Target, Right origin-binding protein: MNTGAFIHDLLGWIDNNLDSRLDIDTVSRRAGYSKWHLQRIFKEHTGYPLAEYIRAQKLQKSVERLAQSDEPILNVAIALGFDSQQSFNRSFKRQFGQAPGAWRRSIGCAQTQGLRQQSAPLSDKGLRSQR

Starting nanobody, numbered sequentially along the chain: EVQLVESGGGLVQAGGSLRLSCAASGFTSNTLYSGWYRQAPGKQRVVVASIFLNGTIVYPDSVKGRFTISRDNAKNTVYLQMNSLKPEDTAVYYCAKYLGPGSFELHWGQGTQVTVSS

Predicted starting complex, target first:
Amino acid sequence: MNTGAFIHDLLGWIDNNLDSRLDIDTVSRRAGYSKWHLQRIFKEHTGYPLAEYIRAQKLQKSVERLAQSDEPILNVAIALGFDSQQSFNRSFKRQFGQAPGAWRRSIGCAQTQGLRQQSAPLSDKGLRSQR
Amino acid sequence: EVQLVESGGGLVQAGGSLRLSCAASGFTSNTLYSGWYRQAPGKQRVVVASIFLNGTIVYPDSVKGRFTISRDNAKNTVYLQMNSLKPEDTAVYYCAKYLGPGSFELHWGQGTQVTVSS
């Protein structure tokens, strides 16, 4: 098998499947490799431990999700497979230098942009600024 | 040991532009995340641009359309182009990098001052 092509496809699949079910066991079953073998070839080709890559990408996804709405931080953590909000907050702060709530406040609220313009009586619907 | 050094700060008039650079040394592995942060006097340090390993970029609304993050992986350098600067952008700007193997902490530069006069 061309290991480089396999790892390339795996990266794309991981990035498209960032949800609570994604973990090393799931990736190992999809790839048809033992966890040990998969982690070895992944690190050899990417330079990252597979578990760290998955966690980092889940945290990246959480940034996007936090920017899109005011949903509770707990819901974001659960959607991405973290055991608790405390664990999620710790991991998020370790990777991004701020807790998730502080991050959201610094980014600005997408719902503020999506909600505040509805004072227009006019072409309300067509331009809702929906986002 | 990883060292990050920012440069490109300075004094600029409102409406002007600056380009910040963050050069890294001591890196032996790929970077999972790079970001630019700023801290205005009396305020918390906050993110203003993020770039991830896969090239995804995130900006807060306050700088979207005005700031652009980019990187040169061959030089292990990340940049922040800041256009249409406002007095509210006055702050110390820091770069930060989250590394993979051998490090699970965000590494910070020392900061570069940006002052935007009205």
């Amino acid at each position: 098998m061309n290991t480089g092509a396999f790892i390339h496809d795996l990266l794309g699949w991981i990035d498209n499947n960032l949800d609570s079910r994604l973990d090393i066991d799931t990736v190992s079953r999809r790839a048809g490799y033992s966890k040990w073998h998969l982690q070895r070839i992944f690190k050899e080709h990417t330079g990252y431990p597979l578990a760290e890559y998955i966690r980092a990408q889940k945290l990246q996804k959480s940034v996007e999700r936090l920017a899109q709405s005011d949903e509770p931080i707990l819901n974001v953590a659960i959607a991405l497979g973290f055991d608790s909000q405390q664990s999620f907050n710790r991991s998020f702060k370790r990777q991004f230098g701020q807790a998730p709530g502080a991050w959201r406040r610094s980014i600005g609220c997408a719902q503020t942009q999506g909600l505040r313009q509805q004072s227009a009586p006019l072409s309300d619907k067509g331009l809702r600024s929906q986002r | 040991e990883v060292q990050l050094v920012e440069s490109g700060g300075g004094l600029v008039q409102a409406g002007g532009s600056l380009r910040l650079s963050c050069a890294a040394s001591g890196f032996t592995s790929n970077t999972l995340y790079s970001g630019w942060y700023r801290q205005a006097p009396g305020k918390q340090r906050v993110v203003v641009a993020s770039i991830f390993l896969n090239g995804t970029i995130v900006y807060p609304d306050s700088v979207k359309g005005r700031f652009t993050i980019s990187r040169d992986n061959a030089k292990n350098t990340v940049y922040l182009q800041m256009n249409s600067l406002k007095p509210e952008d006055t702050a110390v700007y820091y770069c930060a990098k989250y590394l993979g193997p051998g490090s699970f902490e965000l590494h910070w530069g020392q900061g570069t001052q940006v002052t935007v006069s009205s």

All structures here are computed rather than measured, so every effect on binding is a prediction.

## Mutant 1: F104→T

The binder's F104, in CDR3, rests against target E52. With threonine there, the model finds binding more likely, and this mutant becomes the baseline. The pose shifts, and binder T104 and N30 gain backbone hydrogen bonds to target R94 and Y48, respectively. A smaller side chain may let the loop settle differently.

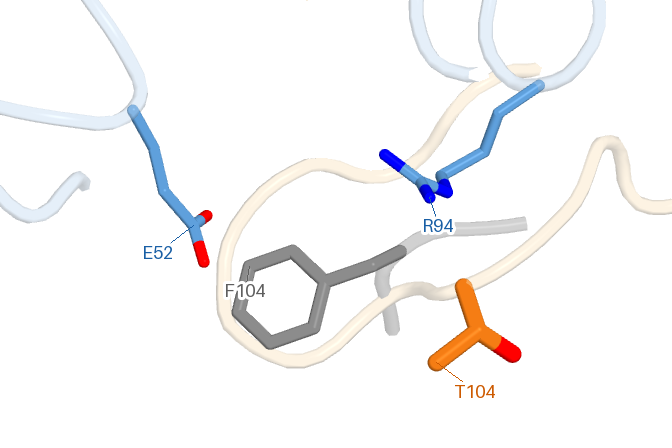
F104→T near target E52 and R94, with the old side chain gray, the new one orange and target residues blue. In every panel, a dashed line is a polar contact in that particular model; the text follows the consensus of the predictions, so the two can differ.

## Mutant 2: L99→K, E105→Y

In CDR3, L99 grazes target Y48 and E105 grazes target R94. The pair is predicted to be harmful and is dropped. No reliable pose emerges, so contacts cannot explain the loss.

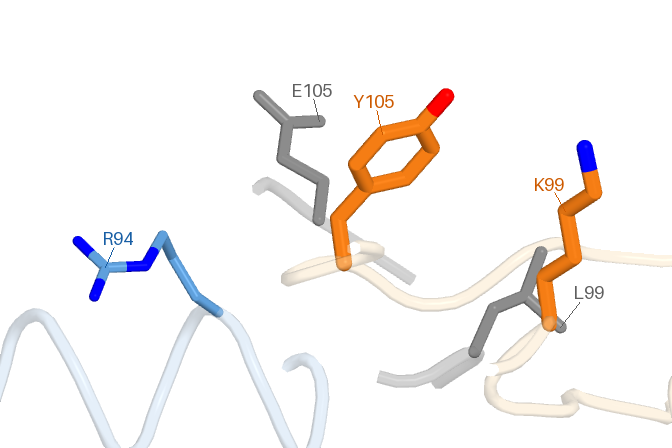
E105→Y and L99→K, shown with target R94.

## Mutant 3: Y33→M

Y33 of CDR1 lies against target F96. Methionine is predicted to destabilize the complex severely, and tyrosine stays. The model cannot place this mutant confidently, which suggests that a flexible hydrophobic chain is no substitute for the phenolic ring.

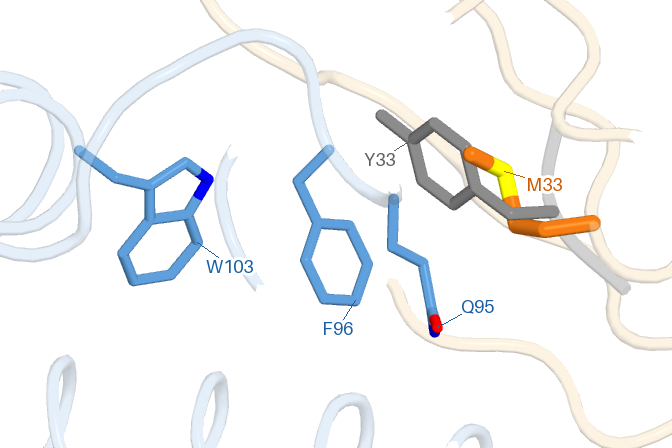
Y33→M beside target Q95, F96 and W103.

## Mutant 4: Y59→R, G102→Q

Y59 in CDR2 lightly touches target I107, as G102 in CDR3 does target E52. The mutant is superior by the score, and both mutations join the baseline. R59 skims target I107, A110 and Q111, Q102 has no lasting partner, and binder L53 loses its packing with target Y53. These contacts do not explain the gain.

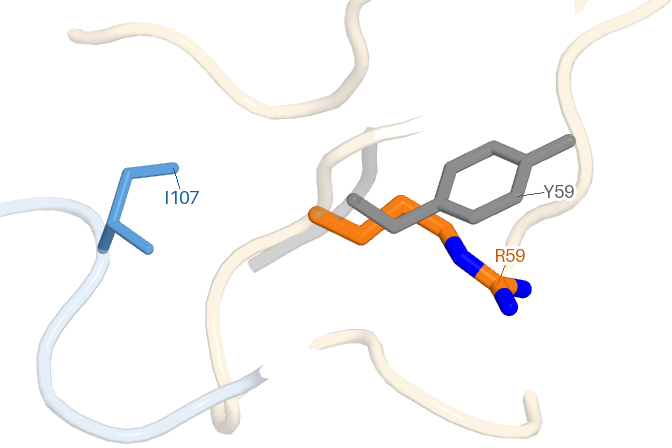
Y59→R beside target I107.

## Mutant 5: Y98→R

Y98 in CDR3 hydrogen-bonds to target E52 and packs against E52, R94 and Q95. By the model, arginine makes binding far less likely, so Y98 remains. R98 forms a salt bridge with target E52 and a hydrogen bond to Q95, but the pose moves and binder T104 and L106 lose their backbone bonds to target R94. The new charge pair probably cannot repay the lost ring packing and backbone bonds.

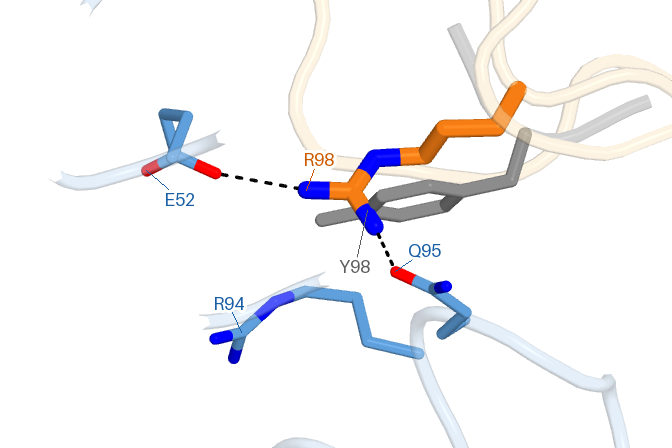
Y98→R among target E52, R94 and Q95.

## Mutant 6: L32→V, N54→L

L32 in CDR1 sits against target Y48, and N54 in CDR2 hydrogen-bonds to target Q60. This mutant is inferior by the score and is set aside. V32 still meets Y48, but L54 only brushes target D15, Y53 and Q57. In the shifted pose, binder Y98 and T104 lose bonds to target E52 and R94. Leucine's inability to make the Q60 bond may contribute.

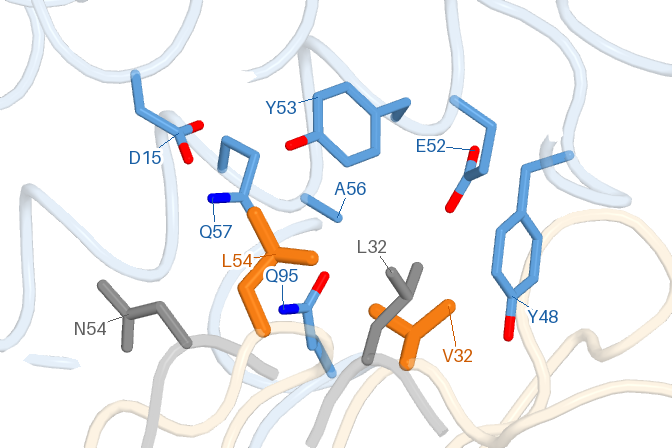
L32→V and N54→L, with target residues including D15, Y48, Y53 and Q57.

## Mutant 7: T31→R, E105→D

T31 in CDR1 makes slight contact with target Y48, while E105 in CDR3 leans on target R94. Together the mutations are predicted to be very harmful, and neither is kept. There is no dependable pose to inspect. Arginine may crowd Y48, or the shorter aspartate may reach R94 poorly.

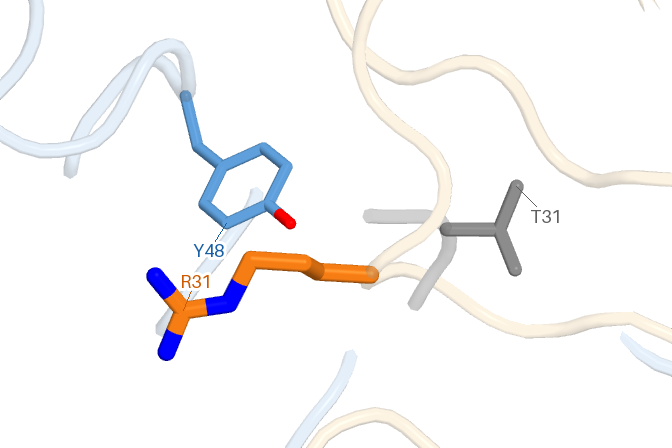
T31→R beside target Y48.

## Mutant 8: L32→F, L106→A

L32 in CDR1 contacts target Y48. L106 in CDR3 packs against target F96 and shares a backbone-to-backbone hydrogen bond with target R94. The pair is predicted to stabilize the complex greatly and enters the baseline.

F32 spans target Y48, E52 and A56, and A106 keeps the backbone bond. As the pose shifts, binder Y33 gains packing with target Q95 and binder Y37 with target Q98, although the two backbone bonds gained in mutant 1 disappear. The larger ring probably fills space while alanine lets the loop adjust, but their shares are not separated.

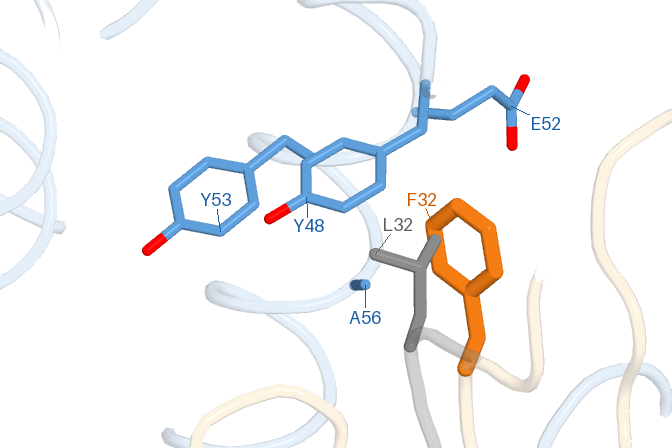
L32→F among target Y48, E52, Y53 and A56.

## Mutant 9: N30→R, L53→F

N30 in CDR1 hydrogen-bonds to the backbone of target G47 and touches Y48. L53 in CDR2 rests on target Y48 and Y53. The mutant is far inferior by the score, leaving the baseline unchanged. Both new residues keep those tyrosine contacts, but the G47 bond goes, as do the bonds from binder V47 to target S106 and binder Y98 to target R94. Added bulk may disturb the wider fit.

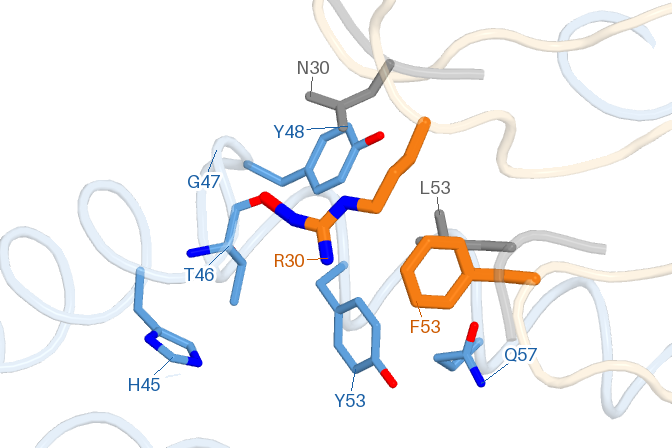
L53→F and N30→R, with target residues including G47, Y48 and Y53.

## Mutant 10: Y33→Q, I57→D

Y33 in CDR1 now nestles among target Q95, F96 and W103, whereas I57 in CDR2 has no consistent contact. Binding becomes much less likely by the model, and the pair is discarded. The pose is uncertain. Losing the ring is a plausible cause, though the new charge at 57 could add to it.

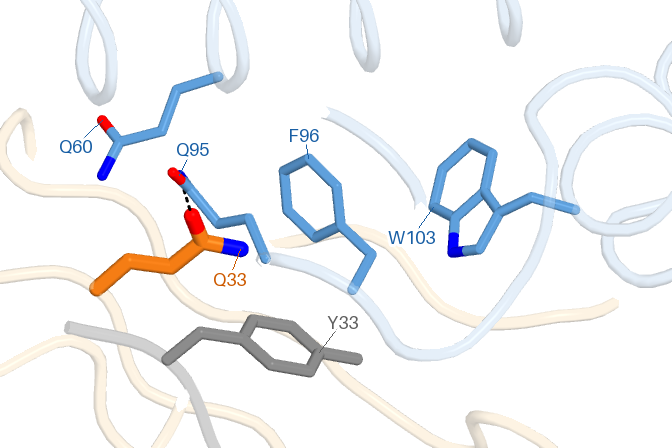
Y33→Q near target Q60, Q95, F96 and W103.

## Mutant 11: Y33→E, F52→W

Y33 in CDR1 shares target F96 with F52 in CDR2, which also contacts target Q60 and V63. The mutations are predicted to destabilize the complex strongly, so both original rings stay. No trustworthy pose results. Placing a carboxylate against aromatic residues is probably costly, and tryptophan's own effect cannot be read.

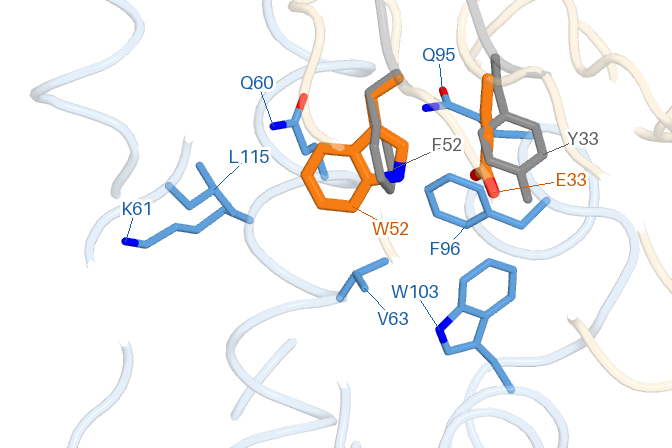
F52→W and Y33→E laid onto the baseline pose, with target residues including Q60, V63, F96 and W103.

## Mutant 12: Q102→G, A106→L

Both CDR3 positions return to their starting residues. Q102 has no steady partner, and A106 pairs its backbone with that of target R94. The reversal is predicted to be very harmful and is not adopted. G102 stays out of steady contact, while L106 loses the bond and only skims target R94 through G97. Binder Y33 and Y37 lose the packing gained in mutant 8. With F32 present, a small residue at 106 may matter, though position 102 could also contribute.

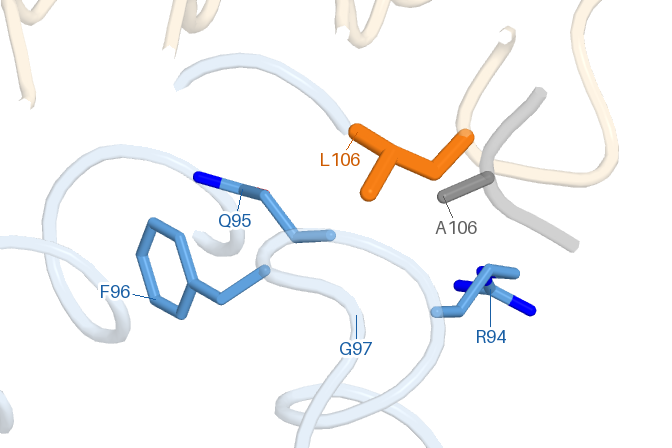
A106→L alongside target R94, Q95, F96 and G97.

## Mutant 13: L53→F, I57→T

In CDR2, L53 lies against target Y48 and Y53, and I57 has no regular contact. By the score the mutant is far inferior, and the baseline holds. F53 meets the same tyrosines, T57 finds no partner, and binder V47 loses its backbone bond to target S106. That loss also occurs in mutant 9, casting suspicion on F53, although neither mutant isolates it.

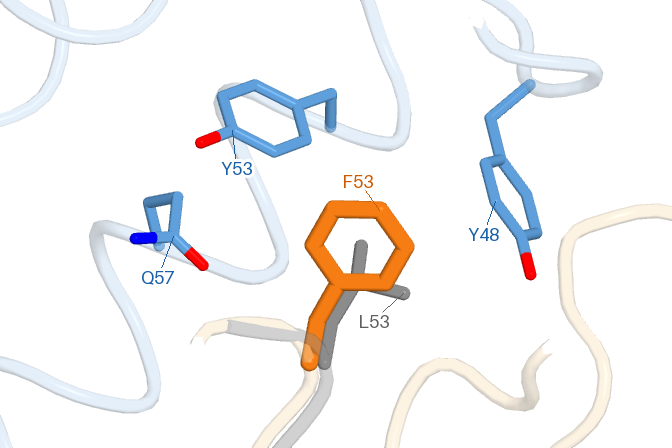
L53→F near target Y48, Y53 and Q57.

## Mutant 14: F52→L, T104→Y

F52 in CDR2 covers target Q60, V63 and F96, while T104 in CDR3 just reaches target R94. The model rates this mutant much less likely to bind, so it is dropped. Y104 packs against R94, but L52 no longer reaches F96, and binder F32, Y33 and L53 each give up some packing. Leucine may underfill the site, and a ring at 104 may be unwelcome, as mutant 1 suggests.

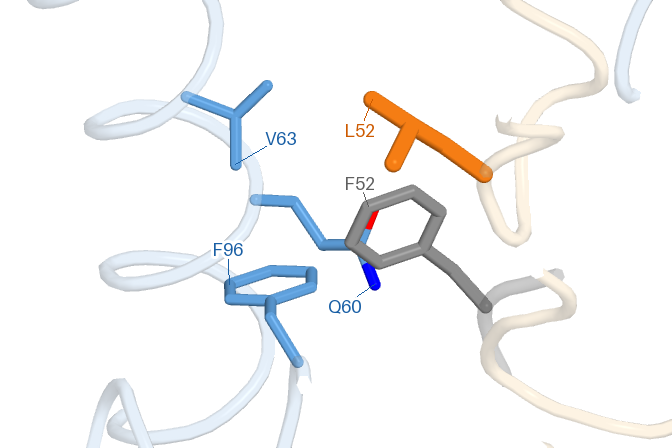
F52→L beside target Q60, V63 and F96.

## Mutant 15: Y33→N, T56→V

Y33 in CDR1 contacts target Q95, F96 and W103, and T56 in CDR2 hydrogen-bonds to target Q60. A large destabilization is predicted, and neither mutation carries forward. The model settles on no clear pose. Asparagine lacks the ring and valine lacks the hydroxyl, so either could be responsible.

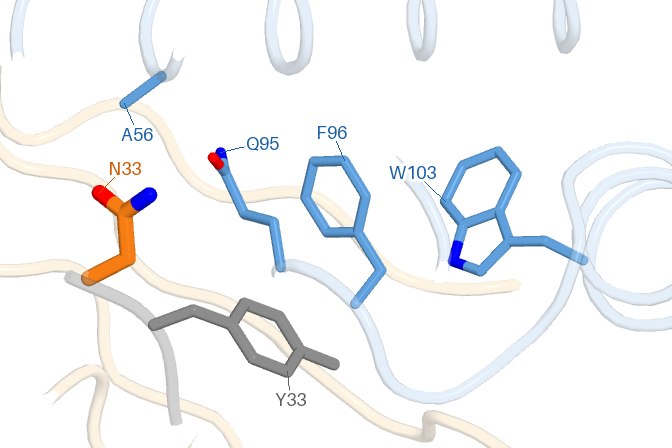
Y33→N near target A56, Q95, F96 and W103.

## Mutant 16: Y33→D

Only Y33 changes, at its CDR1 site against target Q95, F96 and W103. Aspartate is predicted to be highly harmful, and the baseline keeps tyrosine. The pose is unresolved, but a short, charged side chain presumably cannot cover this largely aromatic patch.

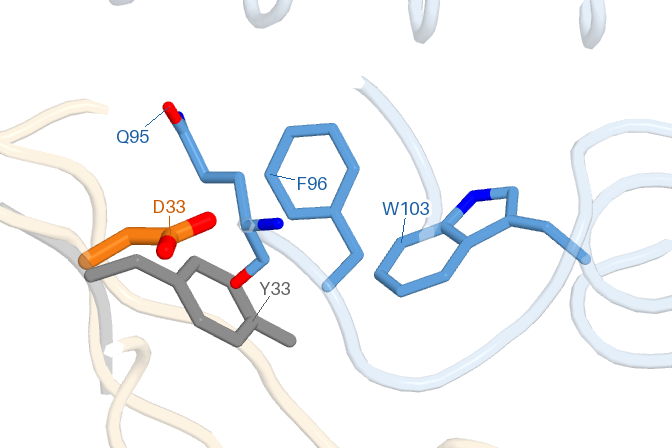
Y33→D laid onto the baseline pose, with target Q95, F96 and W103.

## Mutant 17: L53→T, N54→I

In CDR2, L53 packs with target Y48 and Y53, and N54 hydrogen-bonds to target Q60. The result is far inferior by the score and is not retained. No convincing pose is found. Threonine may offer too little hydrophobic surface, and isoleucine's side chain cannot bond to Q60.

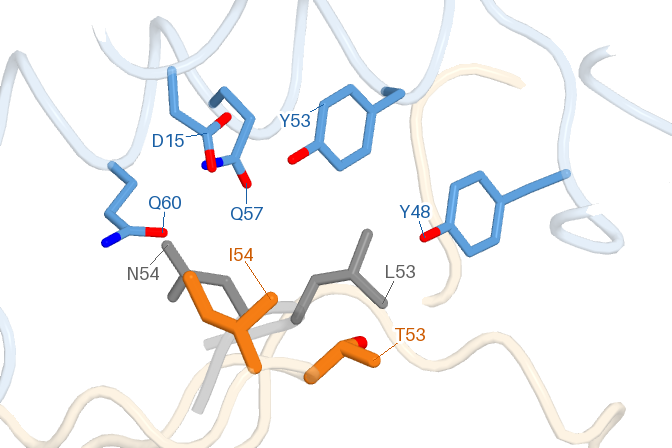
N54→I and L53→T laid onto the baseline pose, with target residues including Y48, Y53 and Q60.

## What the predictions favor

Mutant 8 is the best of the series and, by the model, far more likely to bind than the start. It carries L32→F, Y59→R, G102→Q, F104→T and L106→A.

Final sequence: EVQLVESGGGLVQAGGSLRLSCAASGFTSNTFYSGWYRQAPGKQRVVVASIFLNGTIVRPDSVKGRFTISRDNAKNTVYLQMNSLKPEDTAVYYCAKYLGPQSTEAHWGQGTQVTVSS

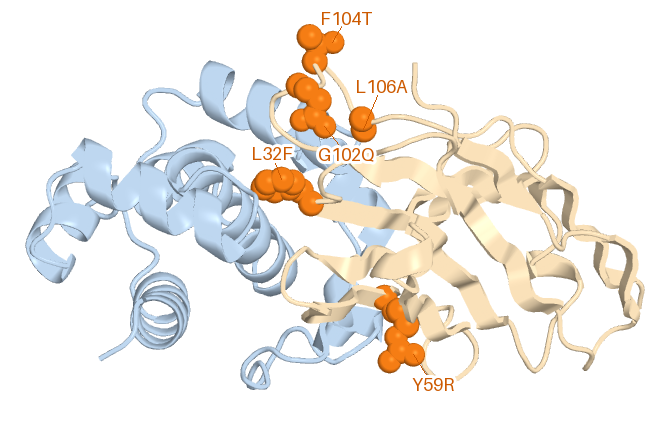
The final complex, with the target pale blue, the binder pale orange and side chains that differ from the start as orange spheres.

The predictions favor aromatic binder residues around target Q95, F96 and W103. The clearest evidence is for Y33 and Y98, where single replacements are very costly, though no other ring is tried at either position. Binder F52 and the framework's Y37 also meet this patch. Around target Y48, the favored binder combination is a ring at 32, a medium-sized hydrophobic leucine at 53 and a small polar asparagine at 30.

Hydrogen bonds complete the modeled interface. Target Q60 pairs with the short polar side chains of binder N54 and T56. Target R94 bonds to the CDR3 backbone, and the best design has small residues there at 104 and 106.

The predictions argue against removing the rings at binder positions 33 and 98, even in exchange for a salt bridge. More tentatively, because these mutations come in pairs, they disfavor leucine at 52, phenylalanine at 53, nonpolar residues at 54 or 56, and added bulk at 106.